# Mutating an antibody Fv against bacterial ribonuclease P protein

The binder covers a mostly helical surface of the bacterial ribonuclease P protein component, where glutamates, lysines and an arginine surround a small hydrophobic patch.

Target sequence: MKGFRLEKRRILGGRNEFNEIFNHGRRVSSKHFLLLTQKAEESKFAFTVSRKIGGAVRRNFAKRRLREILRLNQERLPEKIHIILQAKPGFERTNFELLSEEFVVLLKKIKPIN

Starting Fv: VH: EVQLEQSGAELMKPGASVKISCKATGYTFTDSTMEWIKQRPGHSLEWIGEIFPDDGQTYYNEKVKGKVTFTADASSNTAYMQLSSLTSEDSAVYYCARGLVFRAYWGQGTTLTVSS VL: DIELTQSPATLSVTPGDSVSLSCRASQSVYRFLHWYQQKSHESPRLLIKYASMLLSGIPSRFSGSGSGTDFTLSINSVETEDFGVYFCQQDKSLPYTFGGGTKLDIK

Computed backbone of the complex, before any changes:
């Protein structure tokens, strides 16, 4: 399924922004994802892949799938929030539909739907 | 193959309670939400709510607040929906369905008849 | 609650006709709109997810289009097995909701 593009302005830019969320953000995890969130004035996100997944080829594949899952679900995300999304070990070997379901379930845990 | 097998038809009197089961096979039960849907004769489908078997978290449609309770038993791969204080308005077919991305998988339905 | 309005309520056609079924949402559901078919005494069958993504095993004569508030399910050259009721459903916002349905009848 083709969805909306991830706009470049919605990507977390600085190392300071990343470290702030990584160190102080609210943590929610699932089998294959770690999600870190922090309230903000705008909506921005970043991706990271666990080094335990393996070498550059596997991590790049995982990163591409991670971006696609977020792109297809970006309108489900809460507003005014910074998000870091990490792929955990095993992600790269898991069926895309299973990962997509896991992600949507994870999002329900961080934002009550009104 | 993914299958959701629901308990059989129920004939109940007003004021009673009933518990409908949905046994899941063919996938890891705790990986997905289980949704419950009501369909009265000649009416559309109505989403009742969902349970996530992994941690027991539930969401209920406000319209069924106080009427319905969901539970899940991971050891038997079975989700349950209990309806209380039955009235004729509860007469319907009730479906379980694997949630969200996997909503292609539905149980066969359980017919509940509440007769005064 | 997001209300989904389906039209027409009933559509009578002859096999071989092409049809379009409408679903309109009371507020944007983006692409989080899905289509089901239900035959008498059966569970709903998912045909299309995310407005336009045809499920594996569903005939290619089915297609979906739209986003936001206006959605269409199209059946090119209706076959006898296609008669039944069609529902749209949104999962953008809780509570999830279904449309009232469109009954596709043989003329």
């Amino acid at each position: 399924m083709k969805g909306f593009r991830l706009e470049k302005r919605r990507i977390l830019g600085g190392r300071n922004e990343f470290n702030e969320i990584f160190n102080h953000g609210r943590r929610v995890s699932s089998k294959h994802f770690l999600l870190l969130t922090q309230k903000a004035e705008e909506s921005k996100f970043a991706f990271t892949v666990s080094r335990k997944i393996g070498g550059a080829v596997r991590r790049n594949f995982a990163k591409r799938r991670l971006r696609e899952i977020l792109r297809l679900n970006q309108e489900r995300l809460p507003e005014k929030i910074h998000i870091i999304l990490q792929a955990k070990p095993g992600f790269e070997r898991t069926n895309f539909e299973l990962l997509s379901e896991e992600f949507v379930v994870l999002l329900k845990k961080i934002k009550p739907i009104n | 193959e993914v299958q959701l097998e629901q308990s059989g038809a129920e004939l109940m009197k007003p004021g009673a309670s009933v518990k409908i089961s949905c046994k899941a096979t063919g996938y890891t039960f705790t990986d997905s939400t289980m949704e419950w849907i009501k369909q009265r004769p000649g009416h559309s489908l109505e989403w009742i709510g969902e349970i996530f078997p992994d941690d027991g978290q539930t969401y209920y449609n406000e319209k069924v607040k106080g009427k319905v309770t969901f539970t899940a038993d991971a050891s038997s791969n079975t989700a349950y929906m209990q309806l209380s204080s039955l009235t004729s308005e509860d007469s319907a077919v009730y479906y379980c369905a694997r949630g969200l991305v996997f909503r292609a998988y539905w149980g066969q339905g359980t017919t509940l008849t509440v007769s005064s | 609650d997001i209300e989904l309005t389906q039209s027409p309520a009933t559509l009578s056609v002859t096999p071989g006709d092409s049809v379009s079924l409408s679903c309109r949402a009371s507020q944007s559901v983006y692409r989080f709109l899905h289509w089901y078919q239900q035959k008498s005494h059966e569970s709903p069958r998912l045909l299309i997810k995310y407005a336009s993504m045809l499920l594996s095993g569903i005939p290619s004569r089915f297609s979906g289009s739209g986003s936001g508030t206006d959605f269409t399910l199209s059946i090119n050259s209706v076959e006898t097995e296609d008669f039944g009721v069609y529902f749209c459903q949104q999962d953008k916002s809780l509570p999830y909701t279904f449309g009232g349905g469109t009954k596709l009848d043989i003329k």

HC and LC mark the binder's heavy and light chains, each numbered sequentially. All structures and binding effects here are computed, not measured.

## 1. HC E50Y and LC F32E

HC E50 forms a salt bridge with target K108, and LC F32 rests against target E75 and R76. With both mutated, predicted binding is far weaker, and the starting Fv remains the parent sequence. No reliable pose emerges. Removing a charge pair and placing an acid beside target E75 could both contribute.

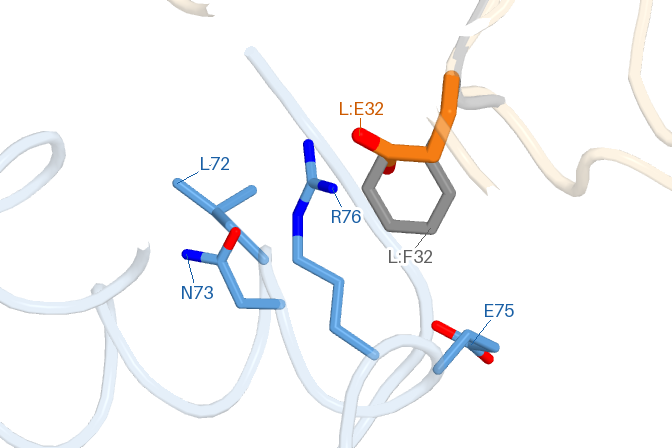
LC F32E overlaid on the parent pose near target L72, N73, E75 and R76, with the old side chain gray, the new orange and the target blue. Here and below, any dashes link polar atoms that lie close in one sampled model; the text counts only contacts that most of the models share.

## 2. HC F52V and LC K92N

HC F52 lies against target V105, while LC K92 grazes target E75. The design gives a predicted loss and is dropped. Valine still meets target V105, and asparagine brushes target R76. The smaller valine may fill its space less well, though the two effects cannot be separated.

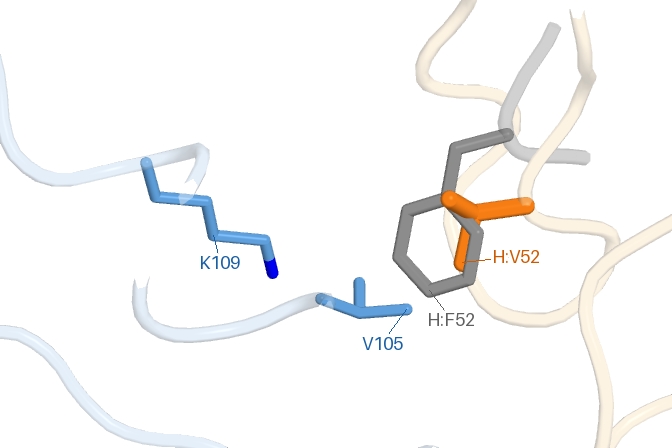
HC F52V beside target V105 and K109.

## 3. LC D91Y and LC L94Y

LC D91 holds target R76 through a salt bridge and a backbone hydrogen bond; LC L94 just reaches target I113. A large predicted loss follows, so the parent sequence stands. The complex cannot be modelled confidently, but losing the arginine's charge partner is a plausible cause.

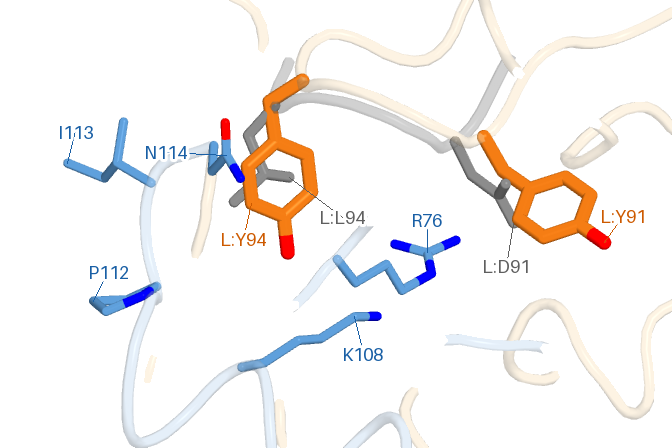
LC D91Y and LC L94Y with target R76, K108 and I113.

## 4. HC F102Y and LC F32M

HC F102 covers target E97, L98 and E101, and LC F32 contacts target E75 and R76. Predicted binding is much weaker, and the pair is discarded. Without a dependable pose, the cause is uncertain; flexible methionine may be a poor substitute for a flat ring.

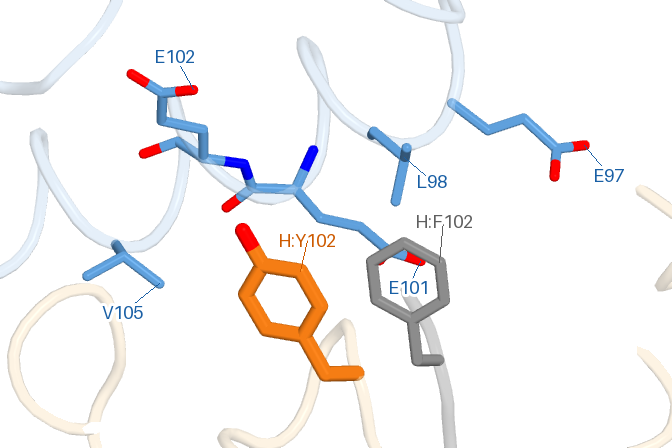
HC F102Y near target E97, L98 and E101.

## 5. HC L100P and LC L94Y

HC L100 sits against target E101 and V104, while LC L94 skims target I113. Predicted binding is stronger, and this design becomes the parent sequence.

Proline keeps leucine's contacts, adds target V105 and makes a backbone hydrogen bond to target K108, which the tyrosine only grazes. Salt bridges appear from HC D54 to target K109 and from HC R98 to target E101, although HC V101 loses target E97 and E101. Proline may set CDR-H3 in a shape that suits the helix, but neither mutation is tested alone.

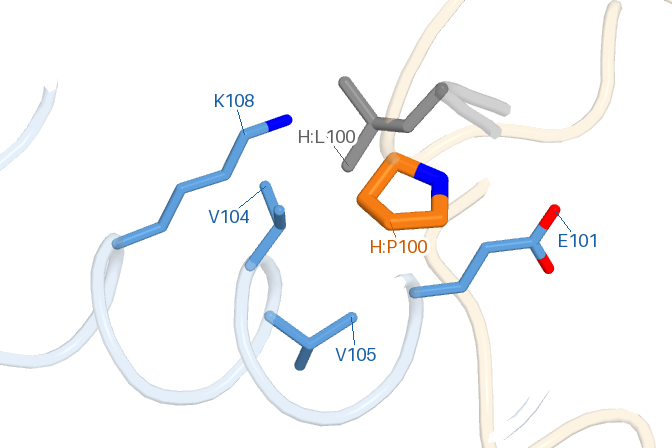
HC L100P with target E101, V104, V105 and K108.

## 6. HC D54Y and LC R31M

HC D54 pairs with target K109. LC R31 touches target F4 and L72 and hydrogen-bonds to the latter's backbone. The predicted loss is large, and neither mutation is kept.

The pose shifts, leaving tyrosine against target K109 and methionine against target F4 alone. HC D55 also loses its salt bridge, and HC P100 and LC Y96 lose their hydrogen bonds to target K108. Packing apparently cannot replace the polar anchors.

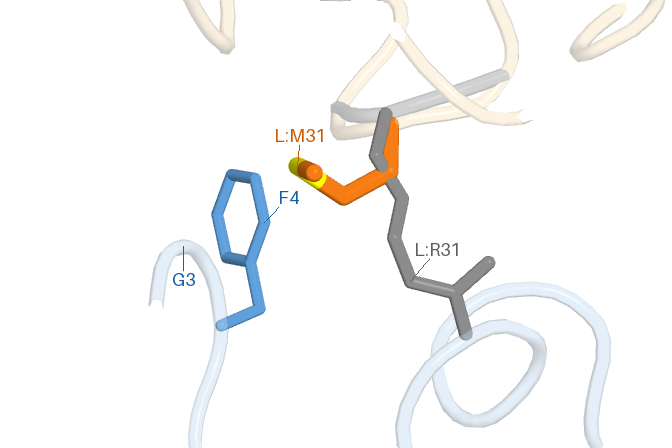
LC R31M near target G3 and F4, with the parent binder overlaid on the new pose.

## 7. HC F52I and HC Y59A

HC F52 now spans target V105, K108 and K109, whereas HC Y59 has no persistent contact. The result is a predicted gain, and both mutations enter the parent sequence.

Isoleucine retains the lysine contacts, and alanine makes none. HC T33 and HC E50 pack against target K108 and HC Q57 bonds to its backbone, while the HC D55 salt bridge and HC P100 hydrogen bond disappear. Isoleucine may let its neighbours approach while retaining bulk that valine lacks, although the alanine could also make room.

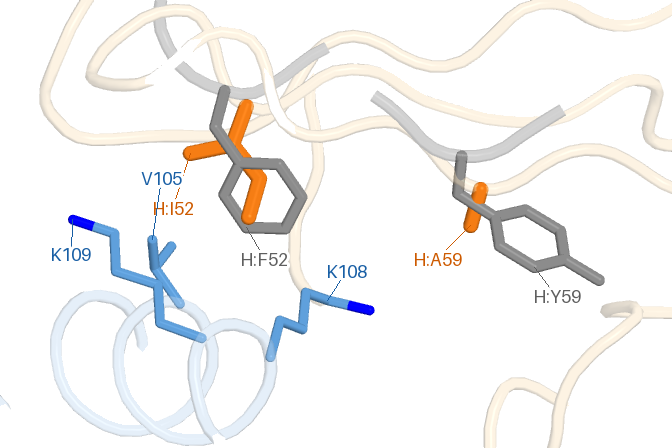
HC F52I and HC Y59A with target V105, K108 and K109.

## 8. HC V101Q and LC F32S

HC V101 touches target V104, and LC F32 lies across target E75 and R76. Mutating them weakens predicted binding, so the parent sequence is retained.

Glutamine still meets target V104, and serine hydrogen-bonds to target E75, but the salt bridge from LC K49 to target E97 is lost. Every replacement of LC F32 so far accompanies a predicted loss, suggesting that its ring matters, though each comes with another mutation.

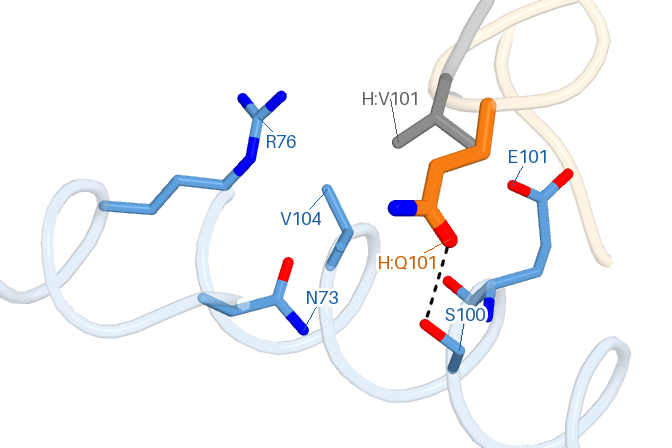
HC V101Q near target S100, E101 and V104.

## 9. HC S32Y and HC F102Y

HC S32 lightly touches target V105, and HC F102 now only skims target E97 and E101. Predicted binding strengthens, and the pair is carried forward.

HC Y32 packs against target E101, and HC Y102 hydrogen-bonds to both glutamates, while HC R98 loses its salt bridge. Tyrosines probably suit this acidic patch by offering both a ring and a hydrogen-bond donor. This casts more suspicion on LC F32M in design 4, although the parent sequences differ.

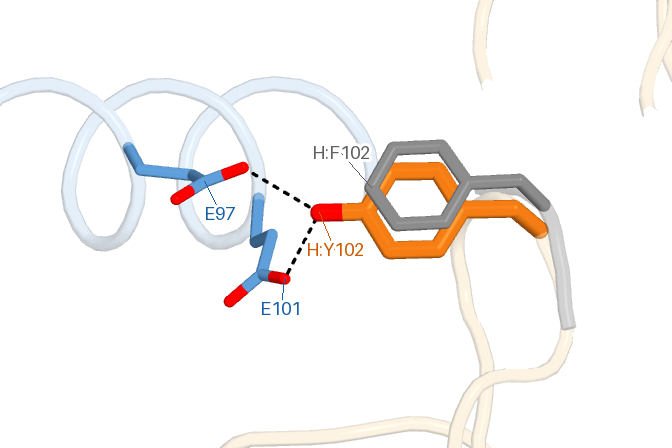
HC F102Y beside target E97 and E101.

## 10. HC T33I and LC Y96D

Both original residues engage target K108, HC T33 by packing and LC Y96 by a hydrogen bond. Predicted binding is essentially unchanged, and the parent sequence stays. Isoleucine adds target V105, while aspartate finds no stable partner. Extra hydrophobic contact may offset the lost bond.

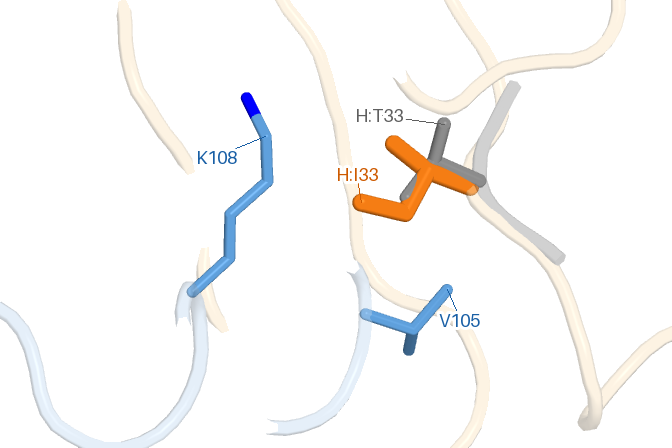
HC T33I with target V105 and K108.

## 11. HC A59Y and LC A51I

Neither alanine contacts the target consistently. Predicted binding holds about level, and the mutations are not adopted. The larger side chains also make no lasting contact, which probably explains the indifference. Since restoring HC Y59 appears harmless, HC F52I is the likelier contributor in design 7.

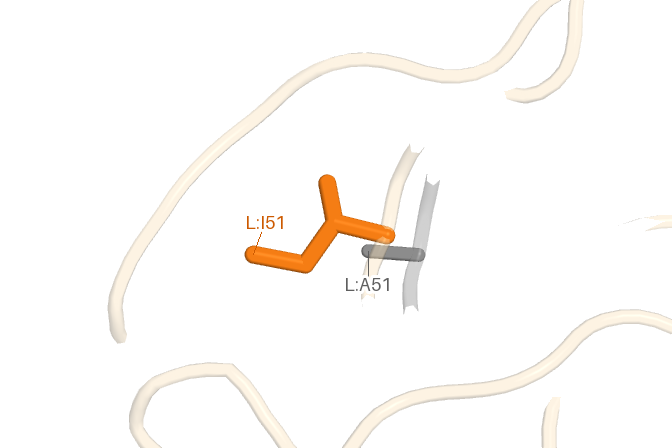
LC A51I, with no target residue near enough to draw.

## 12. HC D55T and LC Y30F

HC D55 now just grazes target K109, and LC Y30 leans on target E75. There is no clear predicted gain or loss, so the parent sequence remains. Threonine packs against target K109, and phenylalanine keeps the contact with target E75. The acid and the tyrosine hydroxyl both seem dispensable here.

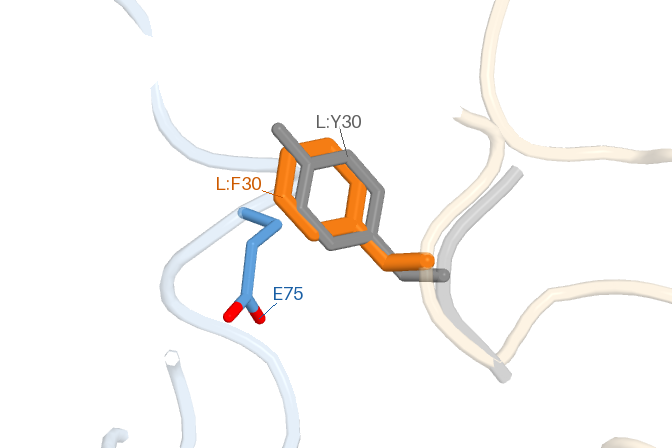
LC Y30F beside target E75.

## 13. HC Q57K and HC A59Y

HC Q57 hydrogen-bonds to the backbone of target K108; HC A59 has no regular partner. Predicted binding is about the same, and the design is set aside.

Lysine bonds to the backbone of target K109 and K111 and touches target I113, while tyrosine reaches target N114. The lysine also approaches target R26, where repulsion may cancel the benefit.

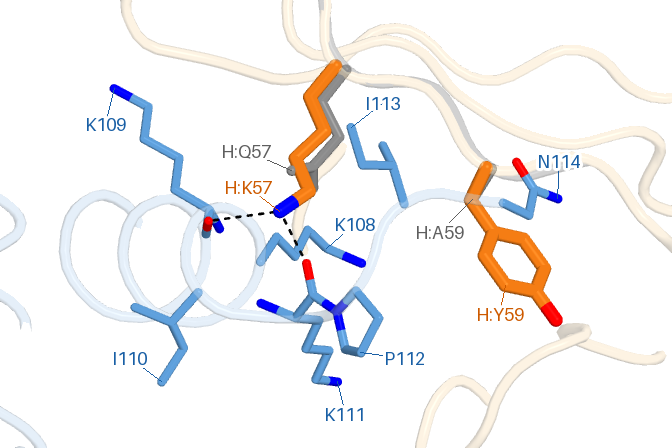
HC Q57K and HC A59Y along target K108 through N114.

## 14. HC D54S and LC Y50F

HC D54 makes a salt bridge with target K109, and LC Y50 brushes target M1 and R76. The pair brings a predicted loss and is not kept.

Serine hydrogen-bonds to target K109, phenylalanine grazes target R76, and LC R31 stops packing against target L72. As in design 6, the missing charge pair is a likely cost, though the lost hydroxyl may also matter.

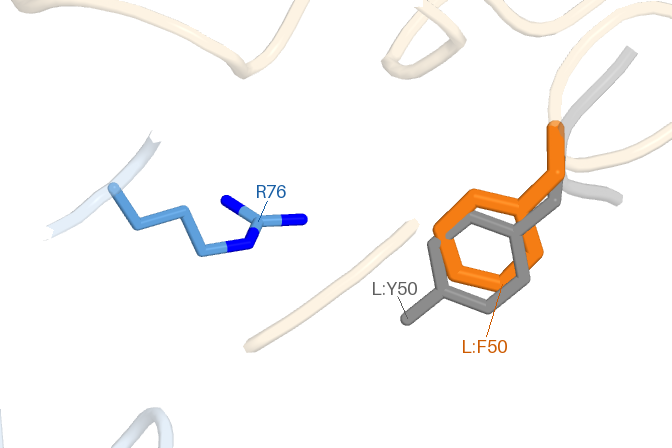
LC Y50F near target R76.

## 15. HC Y102R and LC Y50N

HC Y102 hydrogen-bonds to target E97 and E101, while LC Y50 has marginal contact with target M1 and R76. Predicted binding is far weaker, leaving the parent sequence in place.

Arginine forms a salt bridge with target E101 but does not engage target E97. Asparagine skims target R76, and LC R31 loses its hold on target L72. Opposite charge alone seems insufficient, and LC Y50 may support LC R31 indirectly.

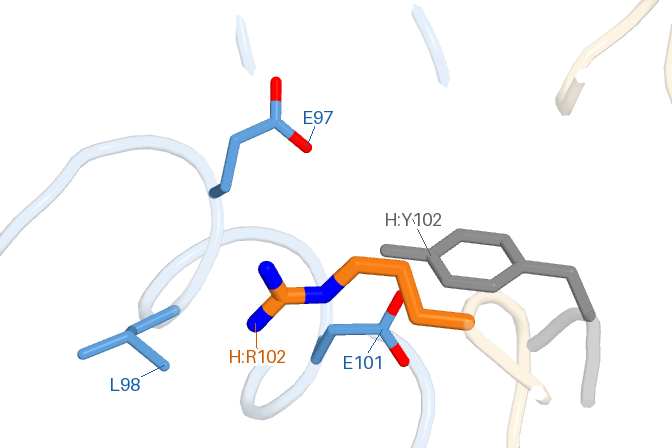
HC Y102R with target E97, L98 and E101.

## The best design and what the target favors

Design 9 is the best overall, with a confidently modelled interface and far stronger predicted binding than the start. It carries HC S32Y, HC F52I, HC Y59A, HC L100P, HC F102Y and LC L94Y.

Final Fv: VH: EVQLEQSGAELMKPGASVKISCKATGYTFTDYTMEWIKQRPGHSLEWIGEIIPDDGQTAYNEKVKGKVTFTADASSNTAYMQLSSLTSEDSAVYYCARGPVYRAYWGQGTTLTVSS VL: DIELTQSPATLSVTPGDSVSLSCRASQSVYRFLHWYQQKSHESPRLLIKYASMLLSGIPSRFSGSGSGTDFTLSINSVETEDFGVYFCQQDKSYPYTFGGGTKLDIK

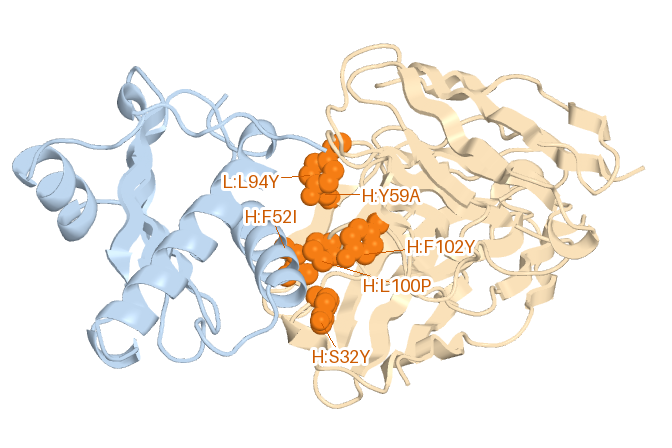
The final complex, with the target pale blue, the binder pale orange and the mutated side chains as orange spheres.

Because the mutations come in pairs, individual preferences are inferences. Around target K108 and K109, the predictions favor acids at HC 50 and HC 54, with isoleucine at HC 52. Tyrosines at LC 94 and LC 96 hydrogen-bond to target K108 in the final model, though the latter may be replaceable. Over target V104 and V105, the predictions favor proline at HC 100, and beside target E97 and E101, tyrosines at HC 32 and HC 102.

Along target L72, E75 and R76, they favor keeping arginine at LC 31, phenylalanine at LC 32, aspartate at LC 91 and the nearby tyrosine at LC 50. HC 55, HC 59 and LC 51 appear tolerant. The predictions argue against neutralizing the anchoring acids, removing the LC 32 ring, shrinking HC 52 to valine, or trading the HC 102 tyrosine for arginine merely to match the target's charge.